The target is a protein from a Sphingomonadales bacterium that contains a surface-adhesin protein E-like domain. The binding site spans several strands, their neighbouring loops and a bit of helix, and it mixes hydrophobic, polar and charged side chains.

Target sequence: MPLLLAISALISAPIAADPRWHRIAGDEYSVFYVEASTIRNEGGIRTAMTLTANAQPSDSGAYNIIVAVEYNCAAGSYRDMLFNYLDNDGNVLRKEEAQSGPAFRTPKPGSFNDLMMRFVCSGEGGTRVDEPLGDADSWFASH

Starting nanobody: QVQLQESGGGLVQPGGSLRLSCAASGTLSTIFVLGWYRQAPGKERELVASIFGDSATSYAESVEGRFTISRDNVKNTLYLQMNSLKPEDTAMYYCRDQGENSWGQGTQVTVSS

Backbone model:
């Protein structure tokens, strides 16, 4: 429930009633998710809502960040647009726009950025999960 | 592919300051953690400061109040300002871009009385 509210605060489009979270990748410090029902394709650009869950909070108590990301799937590049910083329960602590007017960036093949893009653009990879914050807790306990 | 290169290490007296730089050959990741790590002889590598998004920072307890991480997206550079240095801060310092799975080569910081 809190994650749907956090996503709604970032976008004006309707959110699907049945969210489709997928874990894409992770390590001992962070794990990364895409909400597949938020993927929109407009003019060759796909937008998606992503979530990064961190093992440790920031100094302000943020464990998680939801990011609206634009993917240029034809060019193989991405850019981050908007950020919601969340506590460990999924409540929004702070919102932020990218400060530098974002340029698209080409990720290194095989990197976490690349794996996220391959999922959004081609449906490659990812593991369906019920709820990403709980999934992240289990991930860190066993990784 | 992003390459990282640290600079700014050196020998400094206790109480001194150093500023480490991590120059990237391309755009640094935004949605993943950027971090400074250190490894002293005989110890495990530890995360000492991190930043994700534009401004969500975190610090190890041993350096809080003394170290400041920042990024410059125009220069594609990550910084670590280290103040009030102690002998315990002696280590090889590494930067990492988690999203690109990239590490620098390291820069030595030695705090010696």
């Amino acid at each position: 429930m809190p994650l749907l509210l956090a996503i709604s605060a970032l976008i004006s489009a309707p959110i699907a009633a049945d969210p489709r979270w997928h874990r894409i990748a992770g390590d001992e410090y962070s794990v990364f998710y895409v909400e597949a029902s938020t993927i929109r394709n407009e003019g060759g650009i796909r937008t998606a809502m992503t979530l990064t869950a961190n093992a440790q909070p920031s100094d302000s108590g943020a464990y998680n960040i939801i990011v609206a990301v634009e993917y240029n799937c034809a060019a193989g590049s991405y850019r981050d647009m908007l950020f919601n910083y969340l506590d460990n329960d999924g409540n929004v602590l702070r919102k932020e726009e990218a400060q530098s007017g974002p340029a698209f960036r080409t990720p290194k093949p095989g990197s976490f950025n690349d794996l996220m893009m391959r999922f959004v653009c081609s449906g490659e990879g990812g593991t369906r999960v019920d709820e990403p914050l709980g999934d992240a807790d289990s991930w860190f306990a066993s990784h | 592919q992003v390459q990282l290169q640290e600079s700014g290490g050196g020998l400094v007296q206790p109480g001194g300051s150093l500023r480490l730089s991590c120059a990237a050959s391309g755009t640094l990741s935004t949605i993943f953690v950027l971090g400074w790590y250190r490894q002293a002889p005989g110890k495990e590598r530890e995360l000492v400061a991190s930043i994700f998004g534009d401004s969500a920072t975190s610090y190890a307890e041993s350096v809080e109040g003394r170290f400041t991480i920042s990024r410059d997206n125009v220069k594609n550079t990550l910084y670590l300002q280290m103040n009030s240095l102690k002998p315990e801060d002696t280590a090889m310092y590494y930067c990492r871009d988690q999203g690109e799975n990239s590490w620098g080569q390291g820069t030595q910081v030695t705090v010696s009385s």

Residues are numbered sequentially along each chain, not by an antibody scheme. All structures and binding changes here came from a model's predictions, and none was measured.

Trial 1, Ile31→Leu in the binder's CDR1, left predicted binding about the same. Isoleucine had rested against the target's Val67 and Asp80 and made a backbone hydrogen bond to its Thr52. Leucine kept only Asp80 and picked up the target's Phe83, which the binder's Thr30 stopped touching. This looked like an even trade of contacts, and the parent sequence (the best design up to that point) stayed unchanged.

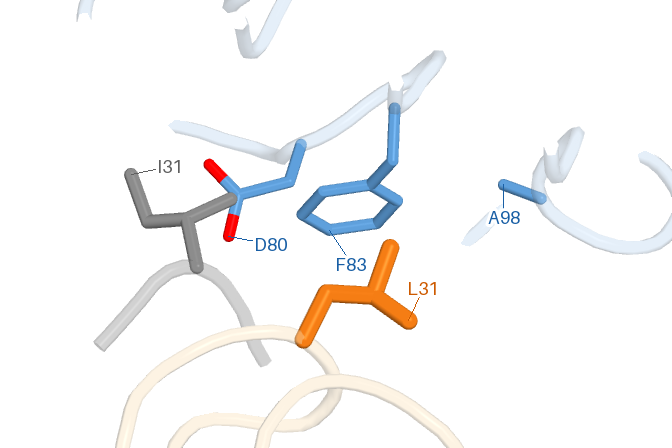
Ile31→Leu near the target's Asp80, Phe83 and Ala98, with the old binder laid onto the new pose, the old side chain gray, the new one orange and target residues blue. Throughout, dashed lines are the polar contacts of just the one model drawn; the text follows the consensus of the predictions, so the two can differ.

In trial 2, Tyr59→Phe in CDR2 made no real difference to computed binding. Both rings lay against the target's Asp59, suggesting that the tyrosine hydroxyl contributed little. The binder's Gln1 lost contact with the target's Pro109, and the mutation was not kept.

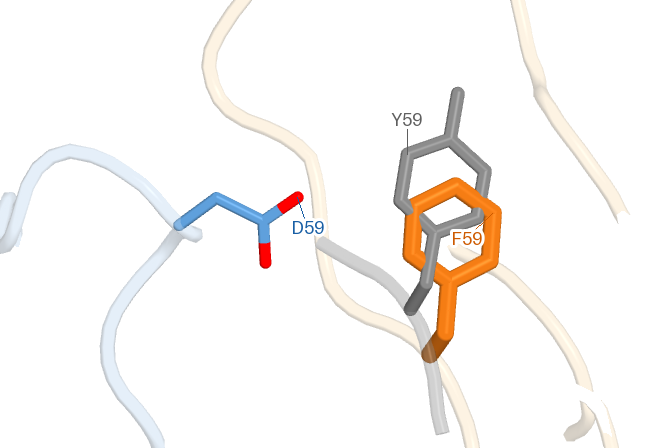
Tyr59→Phe beside the target's Asp59.

Val33→Ile in CDR1, trial 3, was predicted to strengthen binding. Valine had only grazed the target's Ser30 and Asn54, and isoleucine added an equally faint contact with its Tyr29. The extra carbon may have filled space or steadied the loop, but the contacts did not really explain the gain. This variant became the parent sequence.

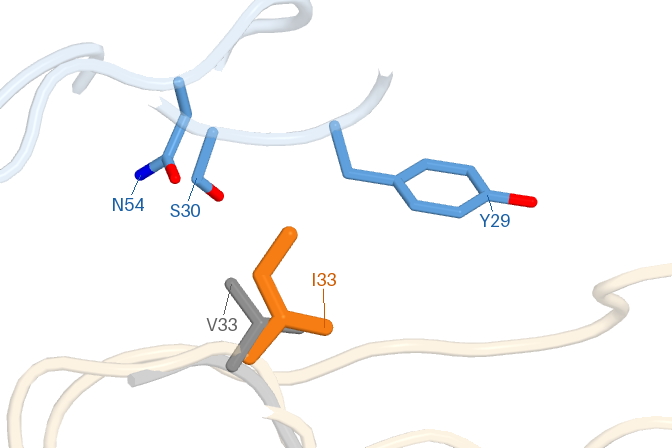
Val33→Ile with the target's Tyr29, Ser30 and Asn54.

With Arg96→His in CDR3, trial 4, predicted affinity decreased. The arginine had formed a salt bridge with the target's Asp27 in the starting design, though in the parent sequence it only brushed Asp27 and Tyr29. Histidine, shorter and mostly neutral, held no consistent contact. The binder's Leu47 also came away from the target's Tyr29, and its Tyr59 from the target's Asp59. Arginine was retained.

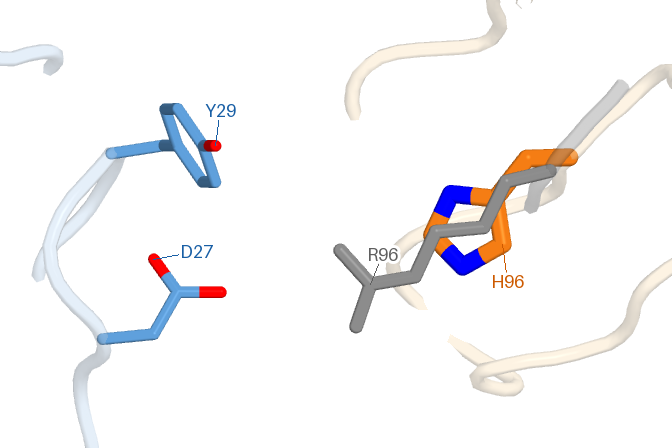
Arg96→His near the target's Asp27 and Tyr29.

Trial 5 made Glu100→Phe, also in CDR3, and computed binding went down sharply. The glutamate had formed a salt bridge with the target's Arg105, hydrogen-bonded to its Asn113 and Lys108 backbone, and leaned on its Pro107 and Asn113. A phenyl ring cannot supply those polar bonds. The model could not place this variant reliably, and it was discarded.

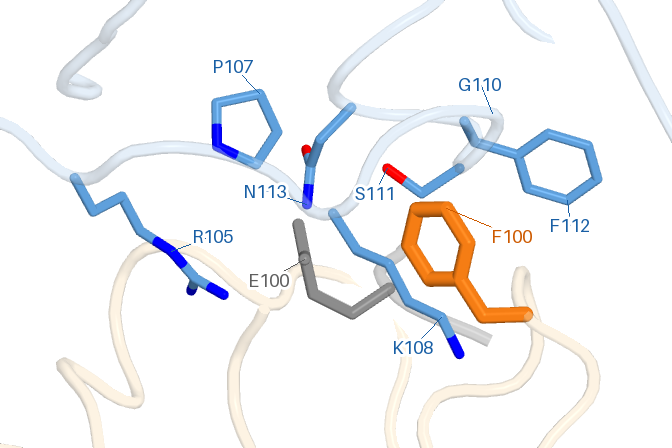
Glu100→Phe, laid onto the earlier design's pose, with the target's Arg105, Pro107, Lys108 and Asn113 among the residues drawn.

Glu100→His, trial 6, likewise made the nanobody much less likely to bind, by the model. Again there was no trustworthy pose from which to read new contacts. Histidine can form hydrogen bonds, but it lacks the negative charge and paired oxygens of a carboxylate, so polarity alone apparently was not enough. Glutamate stayed.

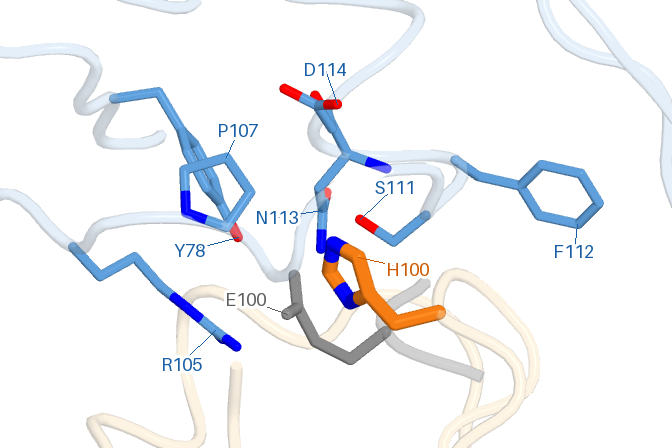
Glu100→His, laid onto the earlier design's pose, among target residues including Tyr78, Arg105, Asn113 and Asp114.

In trial 7, Arg96→Glu was predicted to weaken binding greatly. The light contacts with the target's Asp27 and Tyr29 disappeared, and a new hydrogen bond from the binder's Asn101 to the target's Phe112 backbone did not compensate. Putting a negative charge near Asp27 probably added repulsion to the loss of an attraction. The mutation was dropped.

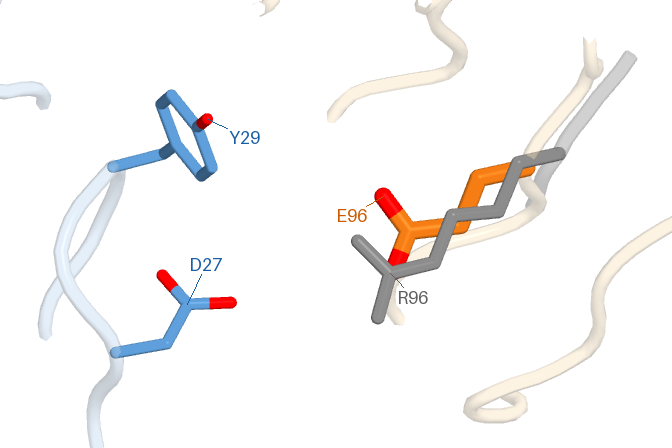
Arg96→Glu near the target's Asp27 and Tyr29.

Computed binding went down in trial 8, with Thr27→Gly in CDR1. Glycine preserved the backbone hydrogen bond to the target's Arg105 but had no side chain to lay against it, and the binder's Glu100 lost its salt bridge to the same arginine. Threonine may have helped hold that long, flexible side chain in place, and it remained in the parent sequence.

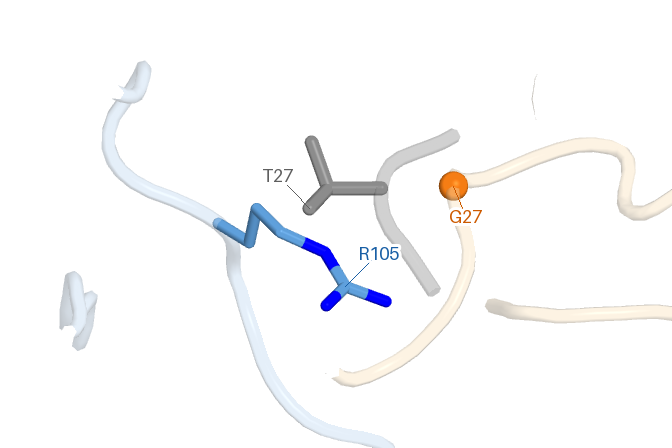
Thr27→Gly beside the target's Arg105.

Trial 9, Glu100→Ser, produced a large decrease in predicted affinity and was not carried forward. As with the two rings, the model found no dependable binding arrangement. Since serine is small, excess bulk could not explain all three results. More likely, the position needed glutamate's combination of reach, charge and hydrogen-bond acceptors to engage the target from Arg105 to Asn113.

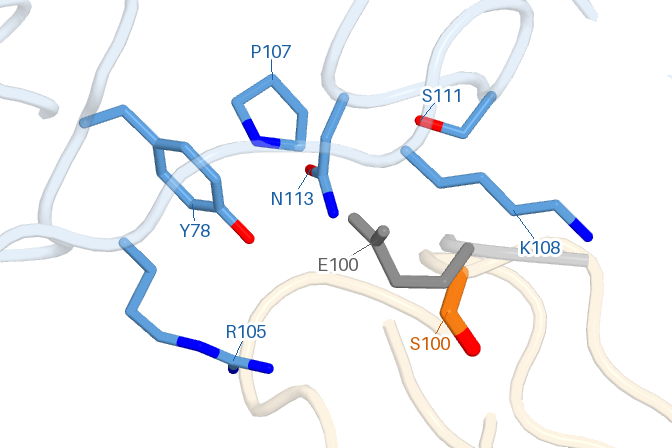
Glu100→Ser, laid onto the earlier design's pose, with target residues including Arg105, Lys108, Ser111 and Asn113.

Ser58→Thr in the binder's CDR2, trial 10, was predicted to weaken binding. The serine had sat lightly against the target's Pro57 and Asp59, whereas threonine skimmed its Gln56, Pro57 and Ser58. The binder's Tyr59 lost the target's Asp59, and its Glu100 lost the salt bridge to the target's Arg105. The added methyl may have nudged the binder out of position, so serine was the safer residue, and it stayed.

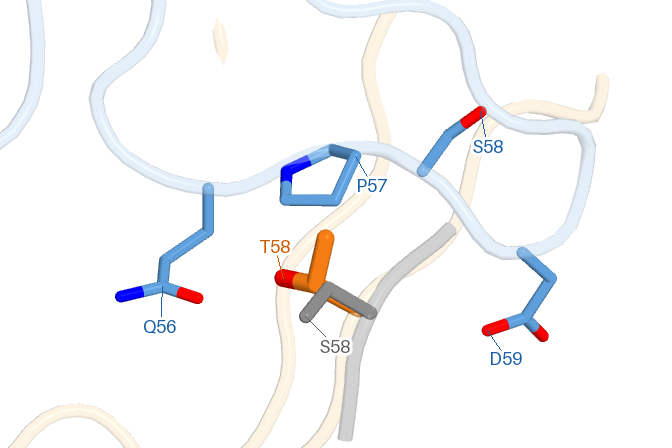
The binder's Ser58→Thr against the target loop from Gln56 to Asp59.

For Arg96→Tyr, trial 11, computed binding fell steeply. Tyrosine made no lasting contact with the target, and the binder's Leu47 again left the target's Tyr29, although its Ser55 gained a hydrogen bond to the target's Glu96. The variant was set aside. With histidine, glutamate and tyrosine all losing touch, the likely requirement was a long, positive side chain near the target's Asp27.

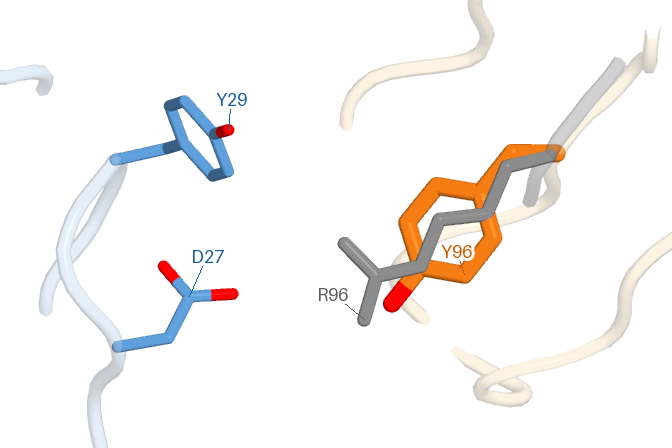
Arg96→Tyr near the target's Asp27 and Tyr29.

In trial 12, Phe32→Leu in the binder's CDR1 increased predicted affinity. The phenylalanine had pressed against the target's Phe32, Phe112 and Asn113, while leucine settled against the target's Phe83 instead. In the framework, the binder's Arg45 gained a backbone hydrogen bond to the target's Tyr29. The smaller hydrophobic side chain perhaps let the loop seat more comfortably. The binder's Glu100 lost its salt bridge to the target's Arg105 here too, which suggested that this bridge was not the whole of its value. Leu32 joined Ile33 in the parent sequence.

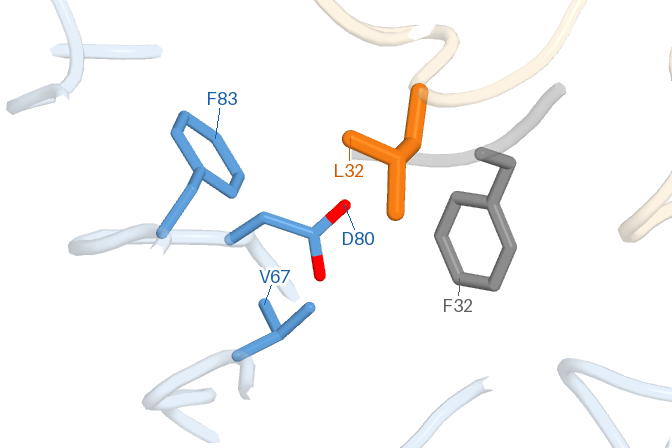
The binder's Phe32→Leu near the target's Val67, Asp80 and Phe83, with the old binder laid onto the new pose.

Ser55→Gly in CDR2, trial 13, made the nanobody more likely to bind, by the model. Serine had been in marginal contact with the target's Arg94, and glycine made no persistent contact. Next door, however, the binder's Asp54 gained a backbone hydrogen bond to the target's Tyr85 and nestled against its Tyr85 and Arg94. The binder's Tyr59 left the target's Asp59, but so did its Glu64, separating two negative charges. Glycine's backbone freedom plausibly let the turn adopt a better shape, and the mutation was carried forward.

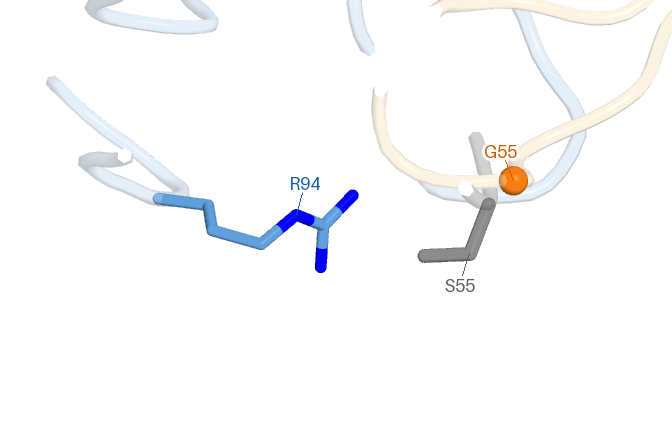
Ser55→Gly near the target's Arg94.

Trial 14, Ala56→Ser in CDR2, left predicted affinity essentially unchanged. Both residues only skirted the target's Ser58, Asp59 and Ser60, and the added hydroxyl apparently found no useful partner. The parent sequence kept alanine.

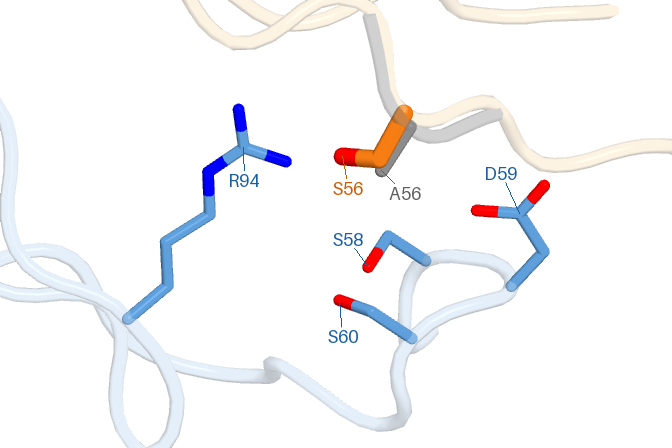
Ala56→Ser with the target's Ser58, Asp59, Ser60 and Arg94.

Phe52→Pro in CDR2, trial 15, lowered computed binding. The aromatic ring had covered the target's Asn54, Ser58 and Ile65, whereas proline only just reached its Ile65 and Tyr85. The binder's Thr57 lost a backbone hydrogen bond to the target's Asp59, and its Glu64 moved back near that like charge. Proline probably both removed packing surface and distorted the loop, and it was not kept.

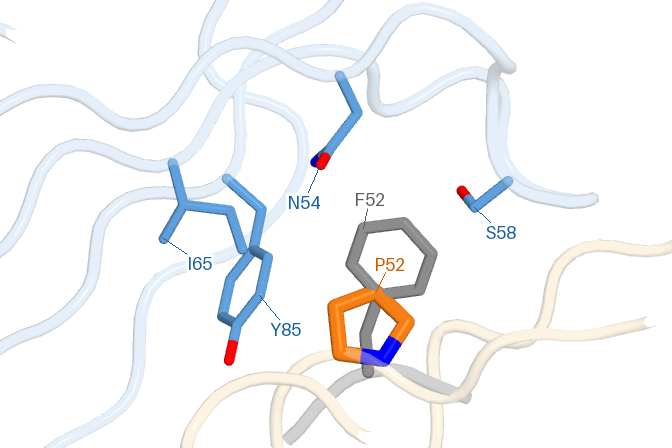
Phe52→Pro with the target's Asn54, Ser58, Ile65 and Tyr85.

The best design overall was Phe32→Leu + Val33→Ile + Ser55→Gly. It was predicted to bind far more strongly than the starting nanobody, and the model was confident about its interface.

Final sequence: QVQLQESGGGLVQPGGSLRLSCAASGTLSTILILGWYRQAPGKERELVASIFGDGATSYAESVEGRFTISRDNVKNTLYLQMNSLKPEDTAMYYCRDQGENSWGQGTQVTVSS

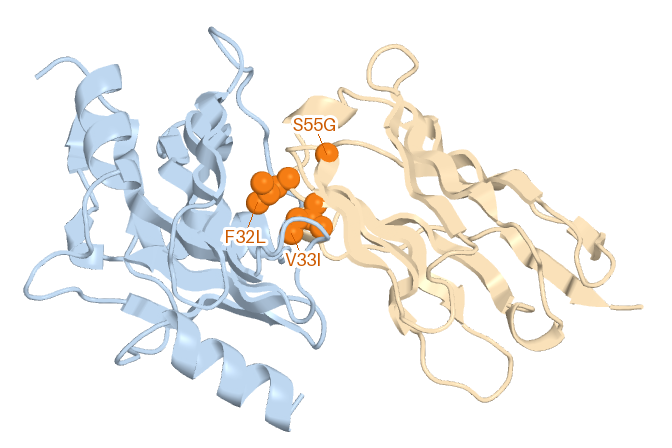
The whole final complex, with the target pale blue, the binder pale orange and side chains that differ from the start as orange spheres.

For this target, the predictions favored a charged, hydrogen-bonding CDR3. Position 96 needed arginine, which paired with the target's Asp27 in the final design. Position 100 needed glutamate, which bonded to the target's Asn113 and Lys108 backbone. Between them, the binder's Asp97, Gln98 and Gly99 engaged the target's Arg105, Ser30 and Phe112–Asn113 backbone, respectively, though none was varied. Also untested were the binder's framework residues Tyr37, Arg45 and Leu47, gathered around the target's Tyr29.

In CDR1 and CDR2, the model preferred aliphatic Leu32 and Ile33 over the target's Ile65, with the leucine also reaching its Phe83, and a bulky Phe52 beside the same isoleucine. It favored glycine at binder position 55, alongside Asp54's contacts with the target's Tyr85 and Arg94, and a small serine at 58, next to Thr57's hydrogen bonds with the target's Asp59. Binder positions 31, 56 and 59 tolerated the conservative swaps tried. The changes to avoid, by these predictions, were replacing Arg96 or Glu100, stripping the side chain from Thr27, adding a branch at 58 and putting proline at 52.